# Editing a minibinder against glucose 1-dehydrogenase

The target was glucose 1-dehydrogenase from Actinomycetota.

Target sequence: MQRFHDKVAIVTGAGSGIGRATARRLAAEGAAVTIADIDEVGAGATVELIRTDGGTARVQAADVAQPDAVERMVTDTLSAYGGLDLLHNNAAAIKLNLTDQDVVTMPLDTWHTAMRVNLDGVMLGCRFAIPAMIERGGGAIVNTASVAATYGSRSLAAYGTSKAGVIALTRYVATAYADRNIRVNAIAPGVVVDRDLQESLGGPLGDTLASISAGHLVGRPGYPEEIATAVAYLLSDDAAFVTGQTFTIDGGYTAHR

Starting binder sequence: MSKFEEAVKKVSAQSLISFLIPLYPFFVDNGDPKAEALKEEVEKVIEAKDNGEELDVSKIEEF

A model of the two together, with the target as the first chain:
Amino acid sequence: MQRFHDKVAIVTGAGSGIGRATARRLAAEGAAVTIADIDEVGAGATVELIRTDGGTARVQAADVAQPDAVERMVTDTLSAYGGLDLLHNNAAAIKLNLTDQDVVTMPLDTWHTAMRVNLDGVMLGCRFAIPAMIERGGGAIVNTASVAATYGSRSLAAYGTSKAGVIALTRYVATAYADRNIRVNAIAPGVVVDRDLQESLGGPLGDTLASISAGHLVGRPGYPEEIATAVAYLLSDDAAFVTGQTFTIDGGYTAHR
Amino acid sequence: MSKFEEAVKKVSAQSLISFLIPLYPFFVDNGDPKAEALKEEVEKVIEAKDNGEELDVSKIEEF
């Protein structure tokens, strides 16, 4: 399958997890992919996986909270691959979830950093990628939100709010650039766990995973590859009539009480 | 070596950490009294990764 033959993609947060799986899927279908991550080692590992599979990829060390780093990510991609067609804004500051609480108890720095990485990072990705996509005659963008944007909990106020901002931003960018042949959609993943980790759990931690799994209509968390399939669809010409939308990909977790 | 410890060696350190971090808010949301103990053990794993040390997940398996 070669849906992305001659296409150039950037994936942020691509050194692991969903971003790695997405980058591998796009490269497997013919794209040249910039692997952007603050973790240069993780990005390098993703590049090696892609090259071993016969694909084309390069490492981009980048902190998406830094405007000049995001600008360089785009200009370096243009220099390496001659254009930009596809963007997956996937980077997030997930370590902050350990200090992310309710609005009374959370450190203010946790709130501000979550907004800078999870929300501004998406805005900056769009800001610098879109002019390049216009020069190519169009493009497609997928932004990673979260199911946490769609309900509340006792903690994660910064994370959930930042991801709700991503959903709103998706609608505004899609509206502003539809007449330039740019589609923009979001995904709202549920719980996603690497297959090897999911299959390895027993004892108390296995009971914890079973409790998490029971909330899913499909009976388990998702695998990164299952999210990557949806991202690849949304980035492809198969999704030509799809823009401004958010797609919940959560094994049914939020579809029931 | 447990199956979890074997799987941890197959995945990237960042993928492991991405799995561990959401366990804390899950415990908090359920009102589980072990939430803070879990957070402490997850923070130790993150610190070991940041220091280039071998990752010890044996205590995590108890949650």
């Amino acid at each position: 399958m070669q849906r992305f033959h001659d296409k150039v993609a950037i994936v942020t947060g691509a050194g692991s997890g969903i971003g790695r799986a997405t980058a591998r899927r796009l490269a497997a279908e013919g794209a040249a992919v910039t692997i952007a991550d603050i973790d240069e080692v993780g990005a390098g590992a993703t590049v090696e996986l892609i090259r071993t599979d016969g694909g084309t990829a390069r490492v981009q060390a980048a902190d998406v909270a830094q405007p000049d780093a995001v600008e360089r990510m785009v200009t370096d991609t243009l220099s390496a691959y001659g254009g930009l067609d596809l963007l997956h804004n996937n980077a997030a500051a997930i370590k902050l979830n350990l200090t992310d609480q309710d609005v009374v108890t959370m450190p203010l720095d946790t709130w501000h950093t979550a907004m800078r990485v999870n929300l501004d990072g998406v805005m900056l990705g769009c800001r610098f990628a879109i002019p390049a996509m216009i020069e190519r005659g169009g493009g497609a963008i997928v932004n990673t939100a979260s199911v946490a944007a769609t309900y509340g909990s006792r903690s994660l106020a910064a994370y959930g709010t930042s991801k709700a901002g991503v959903i709103a931003l998706t609608r505004y960018v899609a509206t502003a650039y539809a007449d330039r042949n740019i589609r923009v959609n979001a995904i709202a993943p549920g719980v996603v766990v690497d297959r090897d980790l999911q299959e390895s759990l027993g004892g108390p931690l296995g009971d914890t995973l079973a409790s998490i799994s029971a909330g899913h209509l499909v009976g388990r968390p998702g695998y990164p590859e299952e999210i990557a399939t949806a991202v690849a669809y949304l980035l492809s010409d198969d999704a030509a009539f799809v823009t401004g939308q958010t797609f919940t990909i959560d094994g049914g977790y939020t579809a029931h009480r | 070596m447990s199956k979890f410890e074997e799987a941890v060696k197959k995945v990237s350190a960042q993928s492991l950490i991405s799995f561990l971090i959401p366990l804390y808010p899950f415990f908090v949301d359920n009102g589980d009294p072990k939430a803070e103990a879990l957070k402490e053990e997850v923070e130790k794993v993150i610190e070991a990764k940041d220091n280039g040390e071998e990752l010890d997940v044996s205590k995590i398996e108890e949650f």

All structures and changes in binding were predicted by computation, and none was checked by measurement.

## 1. Lys39 and Ile46

With methionine in place of Lys39 and tyrosine in place of Ile46, the binder was predicted to bind much more loosely than its parent, the starting design. Methionine still touched target Leu98 but could not make lysine's hydrogen bond to that residue's backbone, a plausible cost. Tyrosine, like isoleucine, lay against target Lys95.

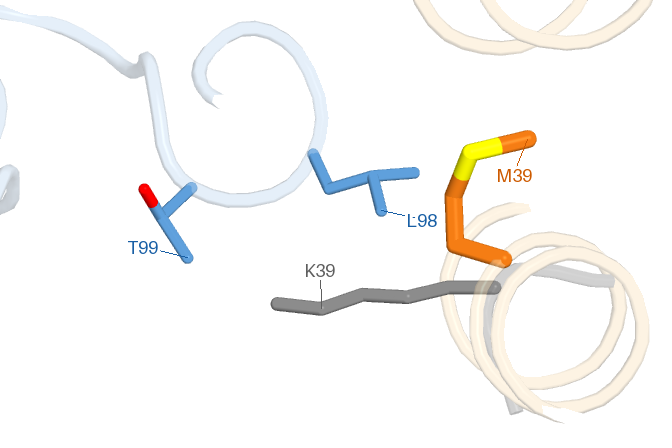
Methionine in place of Lys39 near Leu98 and Thr99, with the old side chain gray, the new one orange and target residues blue. In every panel, a dashed line is a polar contact in that particular model; a bond that most other predictions lack is treated as absent in the text.

## 2. Gln14, Pro22 and Phe27

Predicted binding improved with glutamate in place of Gln14, glutamine in place of Pro22 and methionine in place of Phe27. Glu14 left target Ser16 for a salt bridge with Lys95, despite the like-charged Asp39 nearby. Gln22 hydrogen-bonded to the backbone of target Val192, where proline had made no lasting contact, and Met27 shifted from target Thr208 to Leu205. The new polar pairings may have helped, and this candidate became the parent.

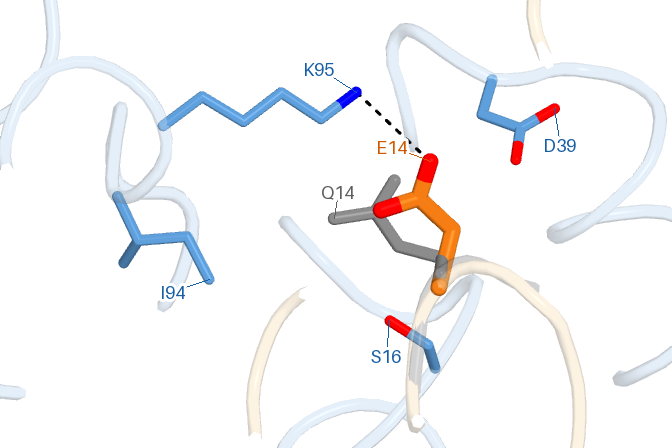
Glutamate in place of Gln14, with target Ser16, Asp39, Ile94 and Lys95.

## 3. Asp29 and Ile60

Glutamate in place of Asp29 and alanine in place of Ile60 gave what was predicted to be a far poorer binder. The longer acid kept the hydrogen bond to target Arg154's backbone but lost touch with Ser153. Position 60 only grazed target Leu205 either way. These small local changes did not readily explain so large a drop.

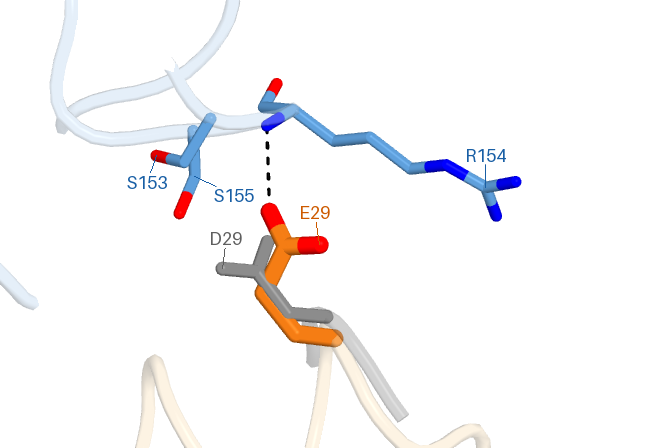
Glutamate in place of Asp29, with target Ser153, Arg154 and Ser155.

## 4. Phe19, Val28 and Ile60

With valine in place of Phe19, asparagine in place of Val28 and glutamate in place of Ile60, the candidate was expected to bind more loosely. Phenylalanine had spanned target Val193, Leu197, Leu201 and Leu209, whereas valine reached only Val193 and was perhaps too short for this hydrophobic patch. The other edited positions remained marginal to the interface.

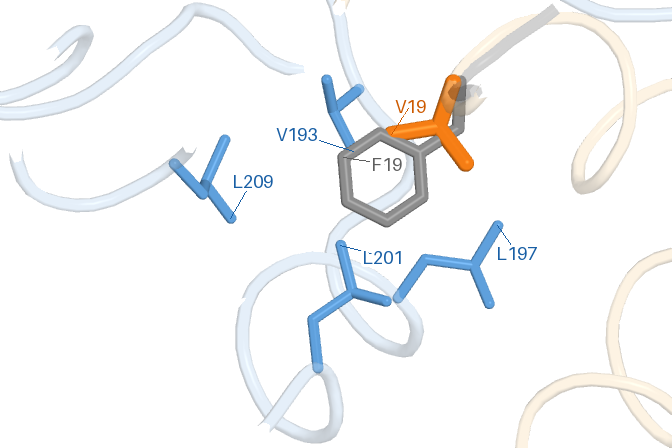
Valine in place of Phe19, with target Val193, Leu197, Leu201 and Leu209.

## 5. Phe4, Ser15 and Leu16

Computed binding deteriorated sharply with glutamate in place of Phe4, glutamine in place of Ser15 and tryptophan in place of Leu16. Glu4 gave up the ring's contacts with target Ser200 and Leu201, and Gln15 touched target Asp194 without serine's hydrogen bond. Trp16 gained packing against target Leu197 and Leu201, apparently too little to compensate.

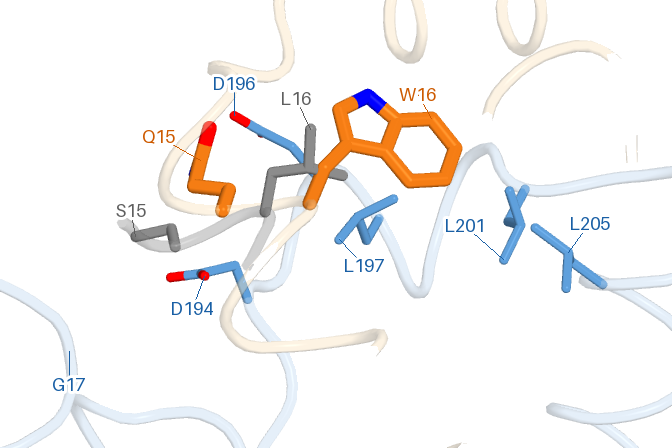
Glutamine in place of Ser15 and tryptophan in place of Leu16, near target Gly17, Asp194, Leu197 and Leu201.

## 6. Glu14, Ser15 and Glu62

Asparagine in place of Glu14, aspartate in place of Ser15 and lysine in place of Glu62 made a binder predicted to surpass the parent. Neutral Asn14 gave up the salt bridge to target Lys95 but replaced a likely repulsion from target Asp39 with a hydrogen bond. Asp15 switched its hydrogen bond from target Asp194 to the backbone of Gly17, though its charge stayed near Asp194. Position 62 had no stable contact before or after. All three edits were carried forward.

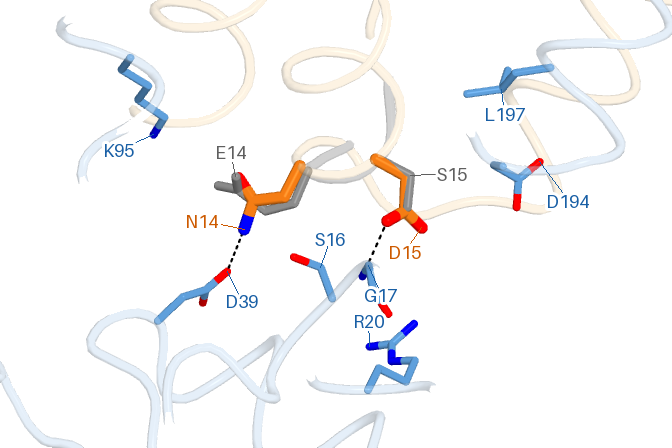
Asparagine in place of Glu14 and aspartate in place of Ser15, near target Gly17, Asp39, Lys95 and Asp194.

## 7. Asp15 and Ile60

With tyrosine in place of Asp15 and tryptophan in place of Ile60, the binder was modelled as binding far more loosely. Tyr15 spread across target Ser16, Gly17, Asp194 and Leu197, trading the Gly17 hydrogen bond for one to Asp194's backbone. Trp60 settled against target Leu205. The added bulk may have disturbed the fit, since binder Gln22 lost its hydrogen bond to target Val192.

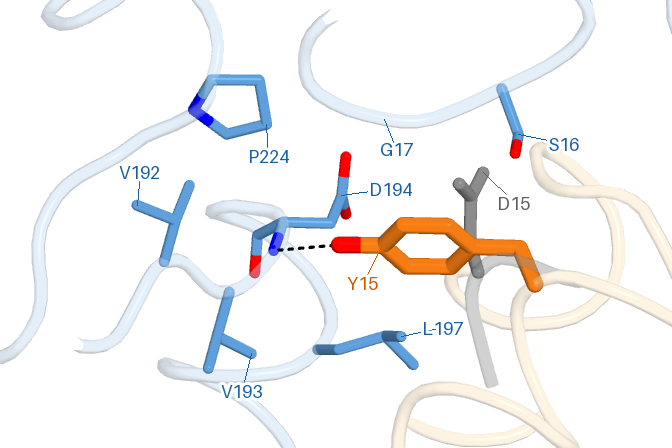
Tyrosine in place of Asp15, near target Ser16, Gly17, Asp194 and Leu197.

## 8. Lys10, Met27 and Ile60

Predicted binding fell steeply with proline in place of Lys10, glutamate in place of Met27 and valine in place of Ile60. Glu27 kept methionine's contacts with target Leu205 and Thr208 and hydrogen-bonded to the threonine, but put a charge against a leucine. Pro10 lost a faint contact with target Asp196 and may have strained the first helix. Position 60 stayed peripheral.

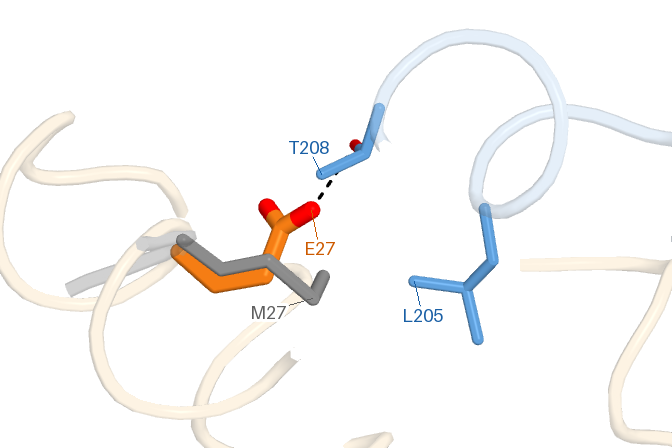
Glutamate in place of Met27, with target Leu205 and Thr208.

## 9. Phe19 and Pro25

Leucine in place of Phe19 and valine in place of Pro25 yielded a stronger predicted binder, which became the parent. Leu19 let go of target Leu201 and Leu209 but held Val193 and, unlike the earlier valine, Leu197. Val25 kept proline's contact with target Leu156 while restoring a backbone NH, possibly steadying the second helix. Binder Leu23 also gained packing against target Leu205 and Thr208.

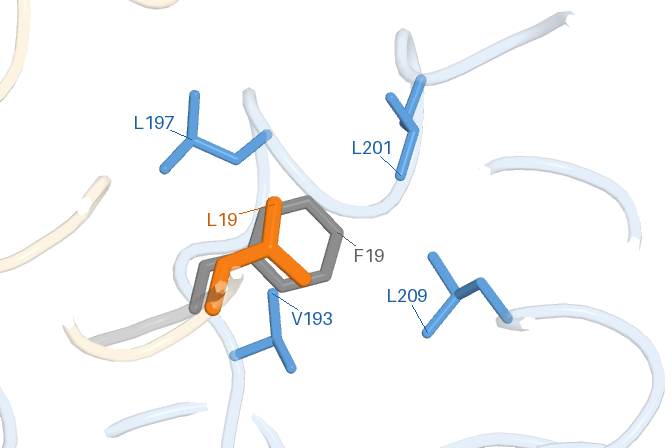
Leucine in place of Phe19, with target Val193, Leu197, Leu201 and Leu209.

## 10. Phe4, Lys10 and Glu43

With isoleucine in place of Phe4, glutamate in place of Lys10 and aspartate in place of Glu43, looser binding was predicted. Isoleucine only skimmed target Leu197, Ser200 and Leu201, which the ring had covered. The charge reversal removed the salt bridge that Lys10 made with target Asp196 in this parent. Either loss could have mattered, while position 43 hardly met the target in either form.

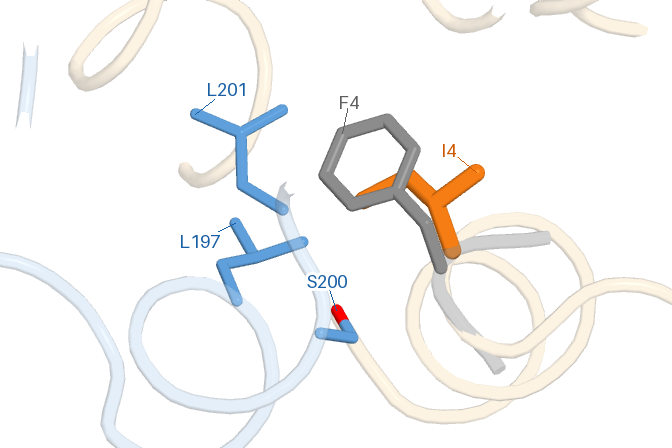
Isoleucine in place of Phe4, with target Leu197, Ser200 and Leu201.

## 11. Phe4 and Ile60

Modelled binding deteriorated greatly with glutamine in place of Phe4 and methionine in place of Ile60. Gln4 retained target Leu201 but lost Leu197 and Ser200, and binder Lys10 lost its salt bridge, suggesting a less secure first helix. Met60 sat more firmly on target Leu205 without rescuing the candidate.

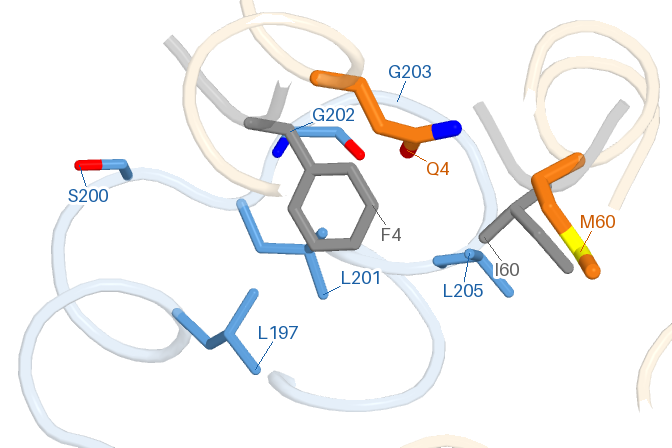
Glutamine in place of Phe4 and methionine in place of Ile60, near target Leu197, Ser200, Leu201 and Leu205.

## 12. Ile46 and Lys49

Proline in place of Ile46 and serine in place of Lys49 left a poorer predicted binder than the parent. Pro46 lost the contact with target Lys95 and may have distorted the third helix. Ser49 exchanged a salt bridge with target Asp39 for hydrogen bonding and touched target Val41, while binder Asn14 lost its own bond to Asp39.

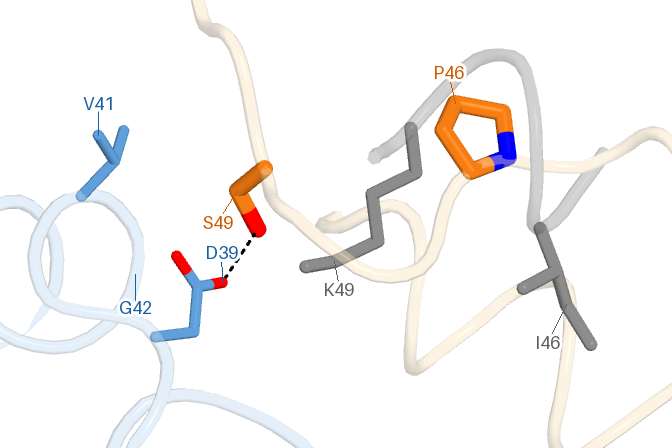
Serine in place of Lys49 and proline in place of Ile46, near target Asp39, Val41 and Gly42, with the old binder laid onto the new pose.

## 13. Phe4 and Ile21

With leucine in place of Phe4 and tyrosine in place of Ile21, the candidate was expected to bind less tightly. Leucine, like isoleucine before it, merely brushed the ring's former partners. Ile21 had nestled against target Lys95, Asn97 and Leu98, but tyrosine kept only Asn97, perhaps being too bulky to sit there.

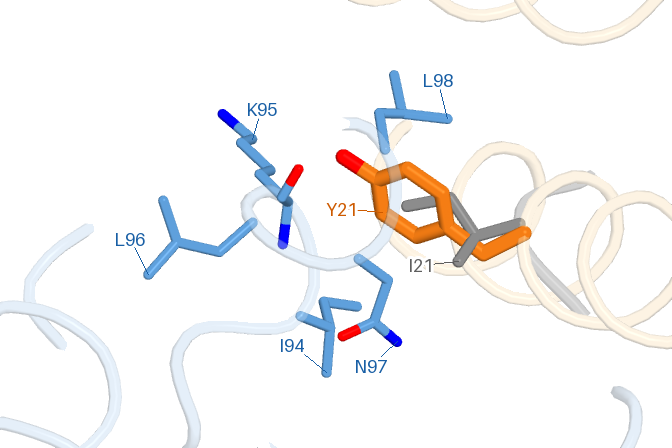
Tyrosine in place of Ile21, near target Lys95, Asn97 and Leu98.

## 14. Ile17, Leu19 and Leu38

Computed binding weakened with leucine in place of Ile17, methionine in place of Leu19 and serine in place of Leu38. Leu17 drew back from target Lys95, and the small, polar Ser38 lost contact with target Leu205. These losses may have outweighed Met19's added reach to target Leu201.

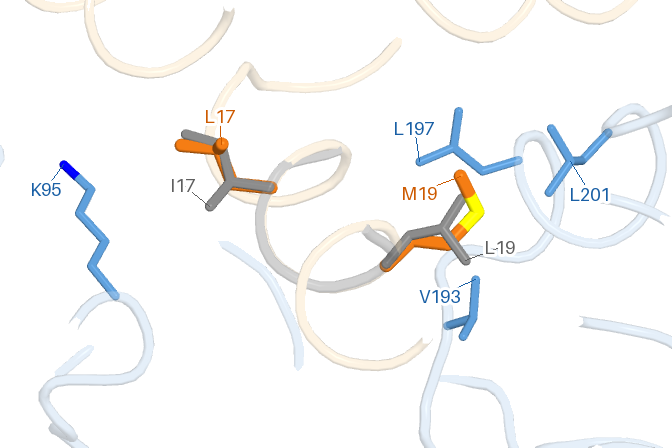
Methionine in place of Leu19 and leucine in place of Ile17, with target Lys95, Val193, Leu197 and Leu201.

## 15. Phe4, Leu23 and Glu43

Asparagine in place of Phe4, phenylalanine in place of Leu23 and aspartate in place of Glu43 produced a much poorer predicted binder. Phe23 added target Leu201 and Ile212 to leucine's contacts, and position 43 stayed marginal. Asn4, however, exchanged the ring's packing for a hydrogen bond to target Gly202's backbone. Binder Ala7 and Lys10 lost their contacts too, again suggesting a loosened first helix.

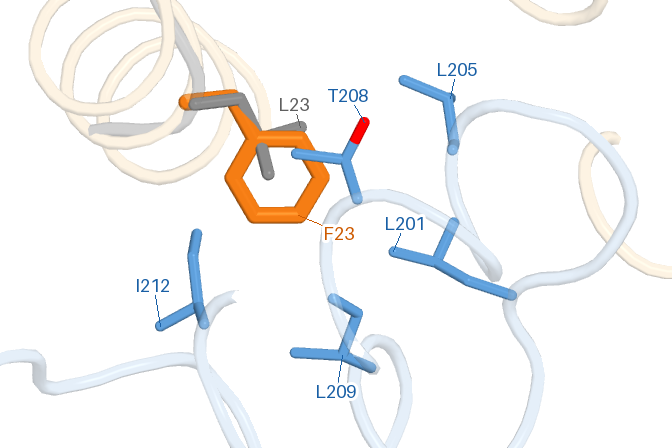
Phenylalanine in place of Leu23, with target Leu201, Leu205, Thr208, Leu209 and Ile212.

## The final design and what the target wants

Candidate 9 was the best overall, predicted to bind far better than the start through a confidently modelled interface. It carried the edits Asn14, Asp15, Leu19, Gln22, Val25, Met27 and Lys62.

Final binder sequence: MSKFEEAVKKVSANDLISLLIQLYVFMVDNGDPKAEALKEEVEKVIEAKDNGEELDVSKIEKF

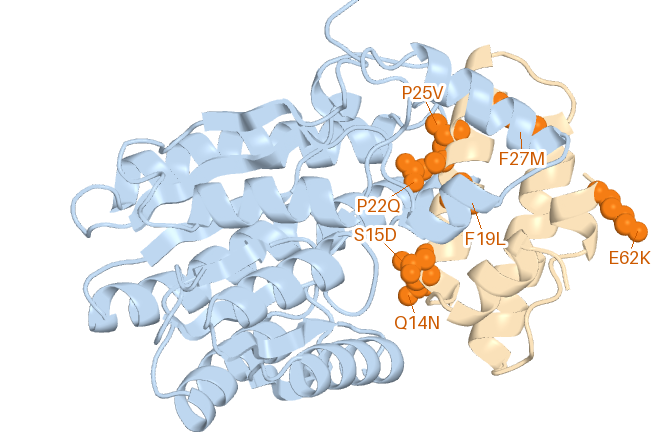
The final complex, with the target pale blue, the binder pale orange and side chains that differ from the start as orange spheres.

Edits always came in groups, so each position's role was inferred. The predictions favored hydrophobic cover for the target's Val193 to Ile212 stretch, supplied by binder Phe4, Leu19, Leu23, Phe26, Met27 and Leu38, with Val25 on target Leu156. Around target Lys95 and Leu98, they favored the branched aliphatic side chains of binder Ile17, Ile21, Val42 and Ile46.

The favored polar pairings, binder to target, were Lys10 with Asp196, Asn14 and Lys49 with Asp39, and Asp15, Gln22 and Lys39 with the backbones of Gly17, Val192 and Leu98, respectively.

Predicted binding fell in every candidate that replaced Phe4, and in every one that replaced Ile60, although that residue's light contacts did not explain why. The predictions also argued against new prolines in helices, tyrosine at positions 15 and 21, and charged or polar replacements against the target's leucines. Added contact at one position often failed to offset losses elsewhere.